Q: A leucine near the C-terminus of the target, small nuclear ribonucleoprotein Sm D2, lies against all three binding loops of a nanobody.

The target sequence is: MSDPKIQELLTKPRSDLTEYEIAQLEEHEFSAGPLSILQTAVRSHIQVLISIRNNRKLLARVKAFDRHCNMVLENVKEMWTETPRLANGKKGRPVNKDRFISKMFLRGDSVILVLLS

The starting nanobody is: QVQLVESGGGLVQAGGSLRLSCAASGSTSRIGVIGWYRQAPGKERELVAAIFFSDDSTYYADSVKGRFTISRDNAKNTVYLQMNSLKPEDTAVYYCAAVLPDSYDYYWGQGTQVTVSS

The two are predicted to dock like this:
Amino acid sequence: MSDPKIQELLTKPRSDLTEYEIAQLEEHEFSAGPLSILQTAVRSHIQVLISIRNNRKLLARVKAFDRHCNMVLENVKEMWTETPRLANGKKGRPVNKDRFISKMFLRGDSVILVLLS
Amino acid sequence: QVQLVESGGGLVQAGGSLRLSCAASGSTSRIGVIGWYRQAPGKERELVAAIFFSDDSTYYADSVKGRFTISRDNAKNTVYLQMNSLKPEDTAVYYCAAVLPDSYDYYWGQGTQVTVSS
């Protein structure tokens, strides 16, 4: 570990930490941990491609996020595929659909995967 | 840990085609998505296409829709990028990346050069 202050903070109960110290731990978590993809997206203004459990994909700018991957997203292109039923009961060709959502909140428990776009 | 090896790059004239391969090895059972990225000189790396392993759904960047097709071989741990109607602006180093769900671990290949001459 290259930051002894962070190591010291990790040894303390959260109730013993100041608001500033909590902010330092969160900055470390977002910079060095598994959430680094989202931090990169916010800081570098890179869109993300998000796979969510309802078989939809979101291409969006991340305005804000938290440690649970809850997100405020902007300029969202929501994409999905529909397979229509023909009059004879057989499946038709899959059709790609999309729609624009100017701003939305996404619960982290809906997120399967995030890619930088 | 996952290792990725790209192949299939080369020099091709505008309008031509190439097929890139991304061979995955190691602990491949947890891969959730493989994506193809490209980086042209002086530009940021960008996602070009992705295939999601749960349902084989795909994503394409607008700049390549209708020209590129991502697919995977059911019997192999290999993902392909078929690139048709190539343009000089497609010139870049192409990388494949594998992402594991919930951990957000990225594994990158070393890249393969694609050069499209006019």
């Amino acid at each position: 570990m290259s930051d002894p202050k962070i190591q010291e903070l990790l040894t303390k109960p959260r109730s013993d930490l100041t608001e500033y110290e909590i902010a330092q731990l969160e900055e470390h978590e977002f910079s060095a941990g598994p959430l680094s993809i989202l931090q990169t997206a916010v800081r570098s203004h890179i869109q993300v491609l998000i796979s969510i459990r309802n078989n939809r994909k979101l291409l969006a700018r991340v305005k804000a996020f938290d440690r649970h991957c809850n997100m405020v997203l902007e300029n969202v292109k929501e994409m999905w595929t529909e397979t229509p039923r023909l009059a004879n009961g057989k499946k038709g060709r899959p059709v790609n659909k999309d729609r624009f959502i100017s701003k939305m909140f996404l619960r982290g428990d809906s997120v399967i995967l995030v890619l930088l776009s | 840990q996952v290792q990725l090896v790209e192949s299939g790059g080369g020099l091709v004239q505008a309008g031509g085609s190439l097929r890139l391969s991304c061979a995955a090895s190691g602990s491949t059972s947890r891969i959730g998505v493989i994506g193809w990225y490209r980086q042209a000189p002086g530009k940021e790396r960008e996602l070009v296409a992705a295939i999601f392993f749960s349902d084989d759904s795909t994503y394409y960047a607008d700049s390549v829709k209708g020209r590129f097709t991502i697919s995977r071989d059911n019997a192999k741990n290999t993902v392909y990028l078929q690139m048709n109607s190539l343009k000089p602006e497609d010139t870049a180093v192409y990388y494949c990346a594998a992402v594991l769900p919930d951990s957000y671990d990225y594994y990158w290949g070393q890249g393969t050069q694609v050069t499209v001459s006019s």

How do the two meet?

A: Numbering sequentially along each chain, that is target Leu113, a strand residue covered by binder Val33, Phe52, Val99 and Pro101. CDR2 also reaches target Leu49, Lys57 and Met79. These structures and all the binding outcomes are predictions, with no measurements behind them. Each variant is made from the best design so far, called the template.

Q: Do Ser54→Ile and Tyr104→Trp weaken binding?

A: No, they are predicted to strengthen it, and both enter the template. In CDR3, Tyr104 only grazes target Pro34 and Cys69. The larger tryptophan lies against both, adds target Ile37, Leu38, Val111, Leu113 and Val114, and hydrogen-bonds to the Ile112 backbone. Filling this hydrophobic patch plausibly helps, and binder position 54 has no steady contact either way, but neither edit is tested alone.

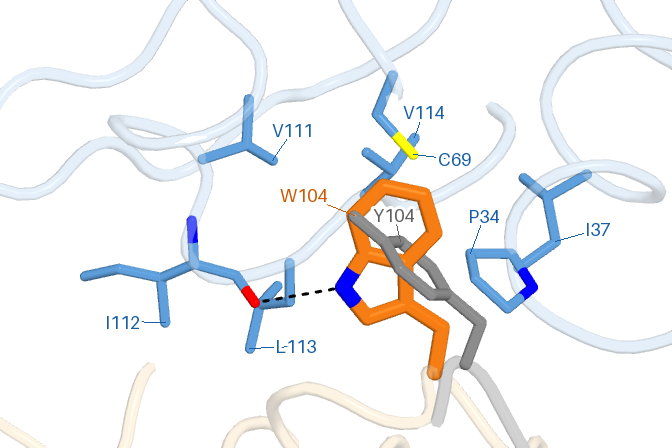
Tyr104→Trp, with the old side chain gray, the new one orange and target residues, including Pro34, Ile37 and Val114, blue. Only one of the repeated predictions is pictured each time, with dashes for its possible hydrogen bonds; only those that persist from model to model count as bonds in the text.

Q: Would Ala50→Leu with Pro101→Met tighten or loosen the grip on the target?

A: Loosen it, by prediction, so the template stays. Met101 gains packing against target Ile112, while Leu50 in CDR2 only brushes the surface. Binder Leu47 and Tyr106 lose their packing with target Leu115, although Phe52 gains it. The added bulk may shift how the binder sits.

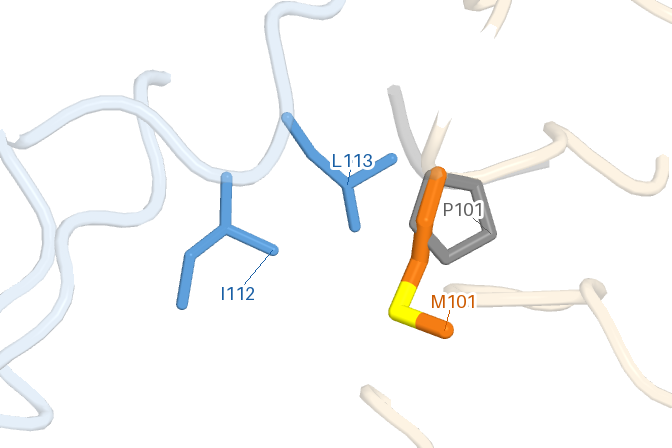
Pro101→Met beside target Ile112 and Leu113.

Q: Is Val33→Phe with Tyr106→Ile an upgrade over the template?

A: No, it's a large predicted downgrade. In the template, Val33 of CDR1 rests on target Leu113 and Leu115, while Tyr106 of CDR3 meets target Ile37 and Leu115 and hydrogen-bonds to the nearby backbone. The variant cannot be placed reliably, so crowding by the phenylalanine is only a guess.

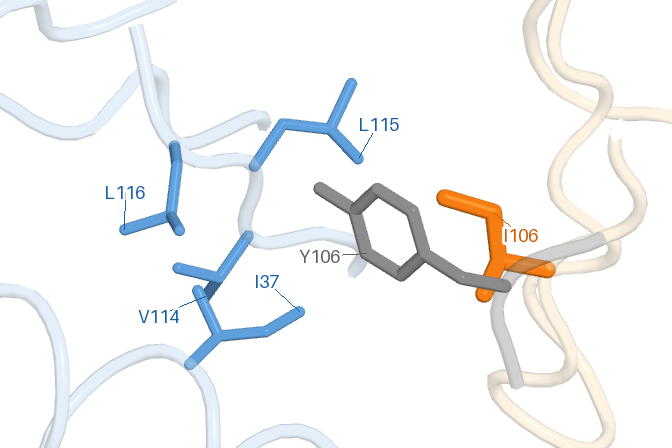
Tyr106→Ile with target Ile37, Val114, Leu115 and Leu116.

Q: What is the expected binding outcome of Trp104→Phe with Tyr106→Phe?

A: Probably much diminished binding. Phe104 keeps only target Pro34 from the tryptophan's broad patch, and Phe106 keeps only target Ile37. Both positions lose their hydrogen bonds to the target backbone, as fits side chains lacking an indole NH or a hydroxyl. Aromatic rings alone seem insufficient.

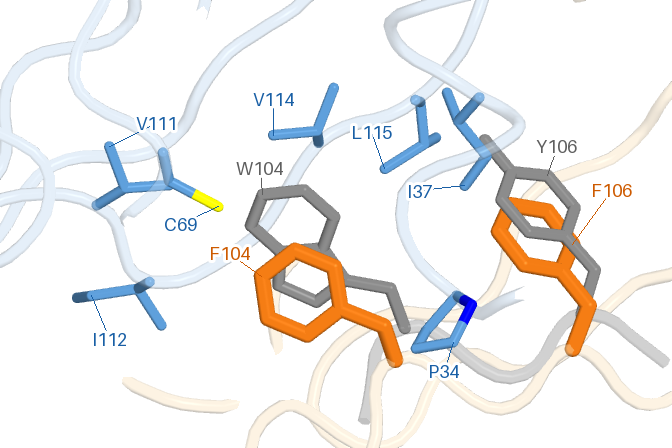
Trp104→Phe and Tyr106→Phe among target residues including Pro34, Ile37, Cys69 and Val114.

Q: Explain what Asp55→Tyr and Tyr59→Leu do to binding.

A: They severely impair modelled binding, leaving no trustworthy complex. In the template's CDR2, Asp55 forms a salt bridge with target Lys57, and Tyr59 covers target Leu49 and Met79. Losing the charge, the broad ring or both could be responsible.

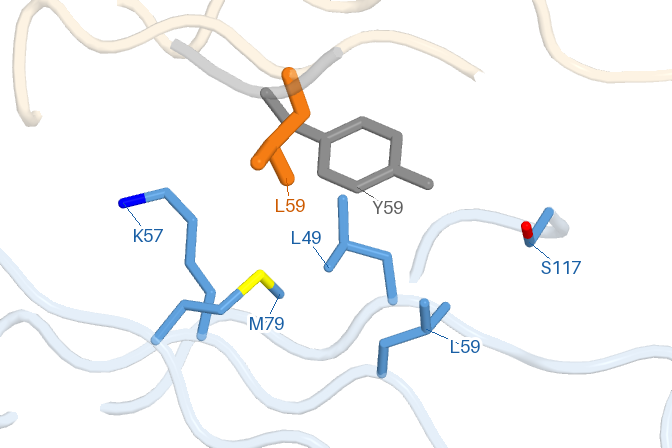
Binder Tyr59→Leu near target Leu49, Lys57, Leu59 and Met79.

Q: Do Ser103→Arg and Tyr106→Gln weaken binding?

A: No, predicted binding looks about the same, and the template stays. Binder position 103 skims target Pro34 with either side chain. Gln106 trades the tyrosine's packing and hydrogen bonds for light contact, and binder Asp55 loses its salt bridge. The contacts don't explain why this costs so little.

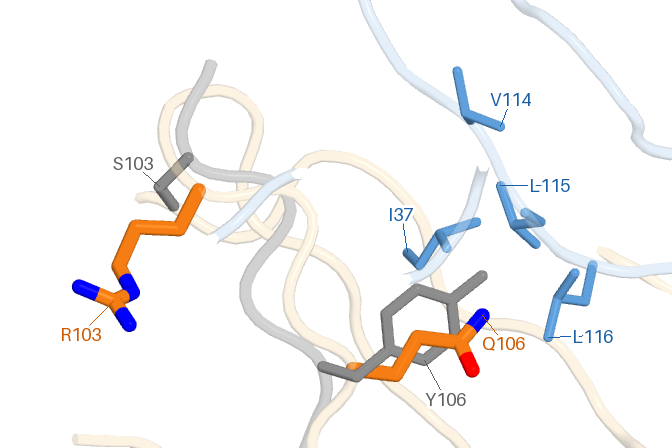
Tyr106→Gln and Ser103→Arg with target Ile37, Val114, Leu115 and Leu116.

Q: Would Thr28→Val with Tyr106→Gln tighten or loosen the grip?

A: Tighten it, in the model, and both edits are carried forward. Gln106 packs against target Ile37 but gives up the tyrosine's contact with Leu115 and its bonds to the Val114 and Leu116 backbone. Position 28 in CDR1 has no lasting target contact before or after, so the interface offers no clear reason for the gain.

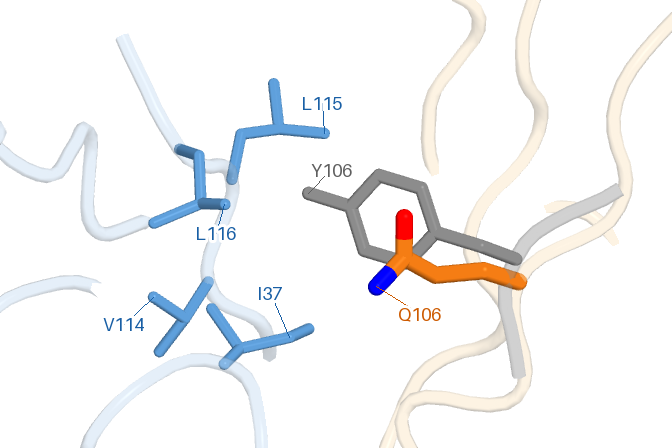
Tyr106→Gln beside target Ile37, Val114, Leu115 and Leu116.

Q: Is Phe52→Tyr an upgrade over this template?

A: No, it's a steep downgrade in predicted binding. Phe52 in CDR2 sits among target Leu49, Ser51, Lys57 and Leu113. Tyrosine loses Leu49, and binder Asp55 loses its salt bridge to target Lys57. Since only a hydroxyl is added, the site probably lacks room or a polar partner for it.

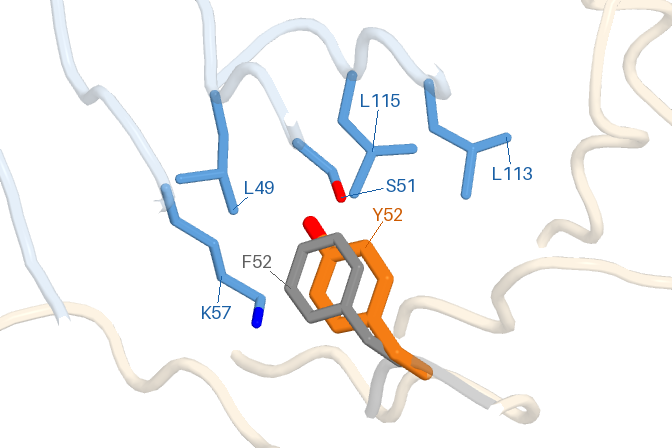
Phe52→Tyr among target Leu49, Ser51, Lys57, Leu113 and Leu115.

Q: What is the expected binding outcome of Val33→Met?

A: Probably greatly diminished binding. Methionine still meets target Leu113 and Leu115, but binder Val99 loses Leu115 as framework Leu47 regains it. The longer side chain may disturb its neighbours' fit, though these shifts look modest for so large a drop.

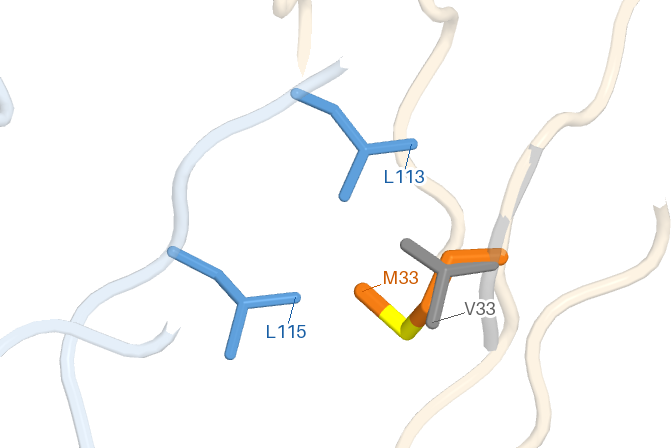
Val33→Met beside target Leu113 and Leu115.

Q: Explain what Phe52→Lys and Ser57→Ala do to binding.

A: They are predicted to impair it badly, and no dependable binding mode emerges. Lys52 would replace a well-packed ring with a positive charge near target Lys57. Alanine also removes the hydroxyl with which binder Ser57 can hydrogen-bond to that same lysine. Either change could be costly.

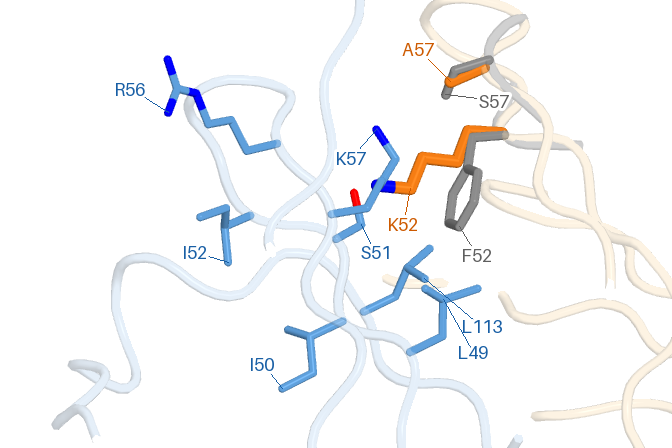
Phe52→Lys and Ser57→Ala, laid onto the template's pose, near target Leu49, Ser51, Lys57 and Leu113.

Q: Does Ser103→Glu weaken binding?

A: Yes, predicted binding falls sharply. Ser103 only grazes target Pro34, and glutamate finds no steady partner. Next door, binder Trp104 loses its hydrogen bond to target Ile112 and its packing against Leu113. This suggests that a residue with little contact can matter through the seating of its loop.

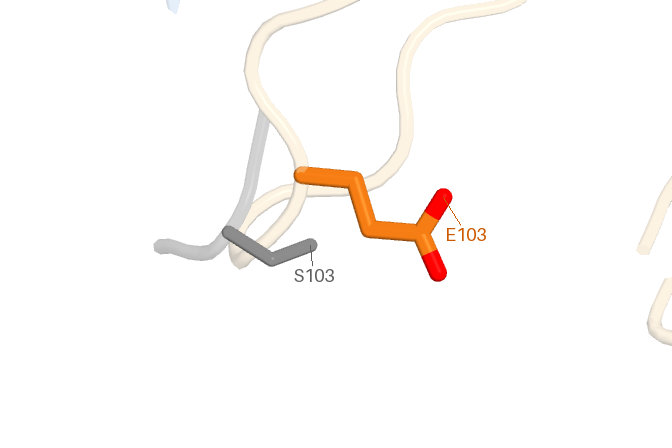
Ser103→Glu, with no target residue close enough to be drawn.

Q: Would Pro101→Ser tighten or loosen the grip?

A: Neither, the predictions suggest, so proline stays. Serine only brushes target Ile112, where proline packs, and binder Asp55 loses its salt bridge. Gains elsewhere may compensate: binder Asp62 pairs with target Lys77, while binder Leu47 and Tyr59 pick up target Leu115 and Met79, respectively.

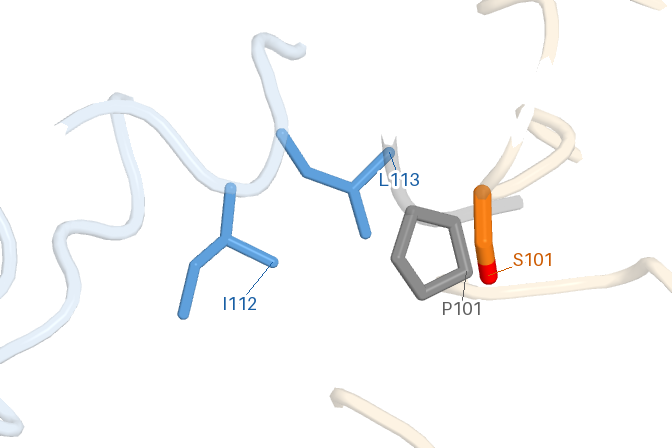
Pro101→Ser beside target Ile112 and Leu113.

Q: Is Ser57→Lys with Tyr59→Gln an upgrade?

A: No, it's a major computed downgrade, with no reliable placement on the target. Binder Ser57 hydrogen-bonds to target Lys57 in the template, so a lysine there would bring like charges together. Gln59 also removes the ring resting on target Leu49. Their shares of the loss can't be separated.

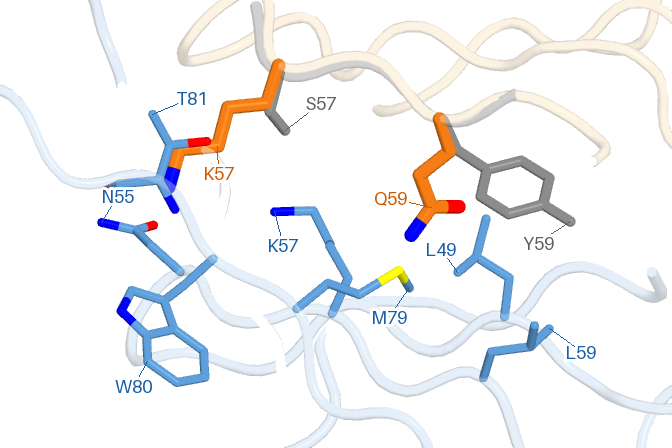
Tyr59→Gln and Ser57→Lys, laid onto the template's pose, near target Leu49, Lys57 and Met79.

Q: What is the expected binding outcome of Gly32→Leu?

A: Probably much weaker binding. Gly32 in CDR1 hardly reaches target Leu113, and leucine does pack against it, but binder Val99 loses target Leu115. The new contact may come at the price of a close overall fit, or of a loop shape that glycine permits.

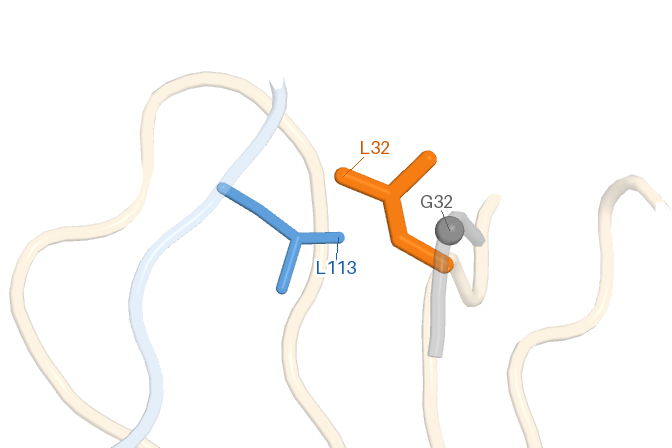
Gly32→Leu beside target Leu113.

Q: Explain what Gly32→Trp does to binding.

A: It strongly impairs predicted binding. The complex is too uncertain to show what replaces glycine's light contact with target Leu113. Together with the leucine variant, it suggests that this part of CDR1 has little room for bulk.

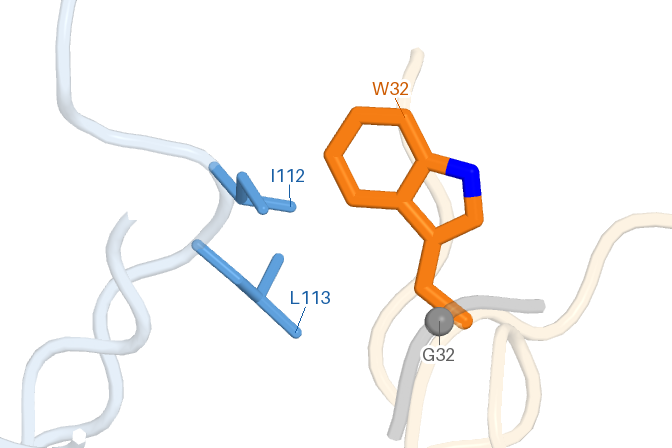
Gly32→Trp with target Ile112 and Leu113.

Q: Do Val33→Thr and Leu100→His weaken binding?

A: Yes, they are predicted to. Threonine keeps target Leu113 but loses Leu115. His100 in CDR3 just reaches target Leu113, whereas the leucine has no steady contact. Both edits bring polar groups toward a hydrophobic surface, which may explain the decline.

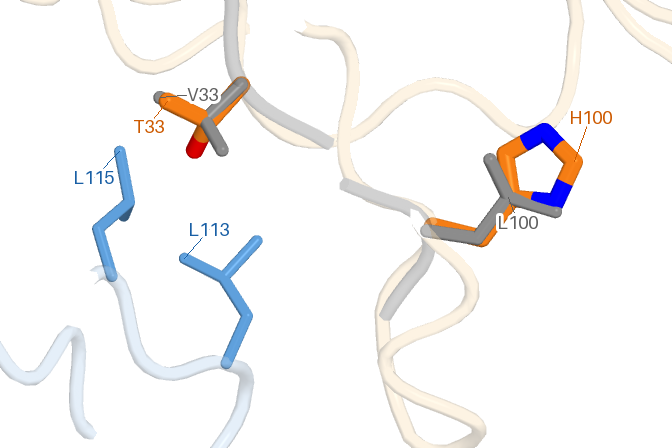
Val33→Thr and Leu100→His with target Leu113 and Leu115.

Q: Would Val33→Ala tighten or loosen the grip?

A: Tighten it, by prediction, and alanine joins the template. Ala33 keeps target Leu113 and gives up Leu115, but binder Phe52 now reaches that leucine. Binder Tyr59 also gains target Met79, and Val99 gains target Leu113. A smaller nonpolar residue seems to let its neighbours settle closer.

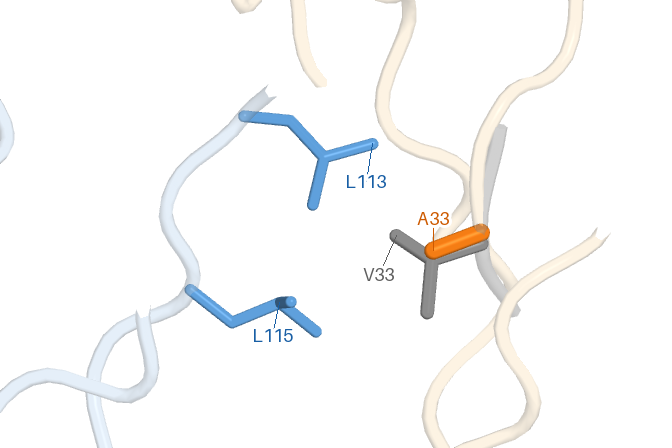
Val33→Ala beside target Leu113 and Leu115.

Q: Is Ala33→Asp with Ser103→Phe an upgrade?

A: No, it's a large predicted downgrade, without a credible bound arrangement. Aspartate would put a charge where alanine meets target Leu113, and burying an unpaired charge is costly. Phenylalanine replaces a serine that skims target Pro34 and might also disturb CDR3.

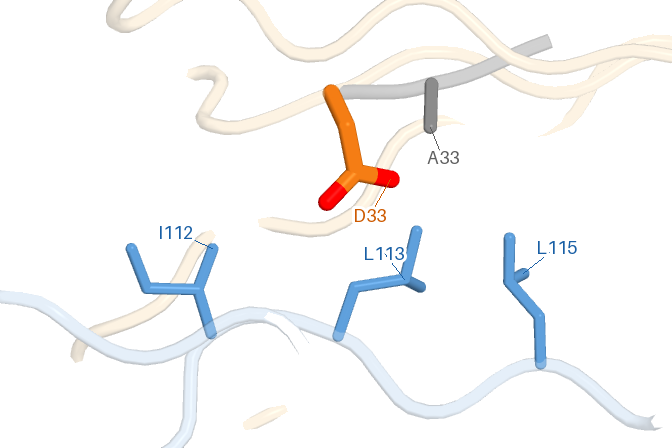
Ala33→Asp with target Ile112, Leu113 and Leu115.

Q: Which design comes out best overall?

A: The one carrying Thr28→Val, Val33→Ala, Ser54→Ile, Tyr104→Trp and Tyr106→Gln. It is predicted to bind far better than the start, with a confidently modelled interface.

Its sequence is: QVQLVESGGGLVQAGGSLRLSCAASGSVSRIGAIGWYRQAPGKERELVAAIFFIDDSTYYADSVKGRFTISRDNAKNTVYLQMNSLKPEDTAVYYCAAVLPDSWDQYWGQGTQVTVSS

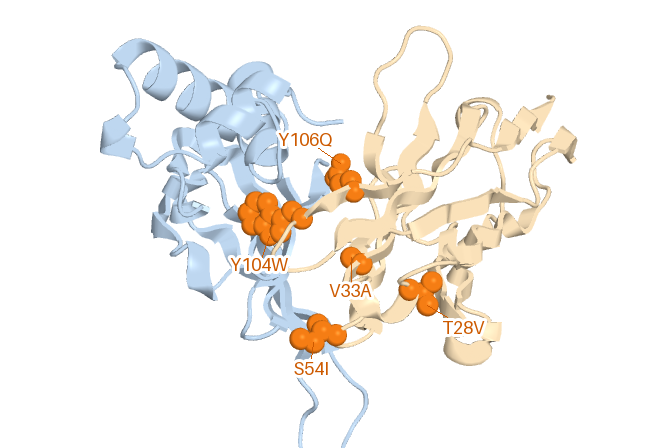
The whole final complex, with the target pale blue, the binder pale orange and side chains that differ from the start as orange spheres.

Q: What does this target want from a binder?

A: The predictions favor close hydrophobic cover of target Leu113 and Leu115, flanked by two aromatic anchors. Binder Trp104 spans the patch around target Pro34, Leu38 and Cys69 and hydrogen-bonds to the Ile112 backbone, while binder Phe52 reaches across to target Leu49. Between them, the favored binder residues are a small Gly32 and Ala33, alongside nonpolar Val99.

Around that core, the best design meets target Lys57 with Asp55 and Ser57, target Arg53 with Asp102, and target Leu49 and Met79 with Tyr59. Binder position 106 accepts glutamine, and 101 tolerates serine. The predictions argue against bulk at binder positions 32 and 33, a hydroxyl on the ring at 52 and glutamate at 103. Less certainly, because the edits come in pairs, they also disfavor polarity at 33, a smaller ring at 104, losing the ring at 59 and positive charge facing target Lys57.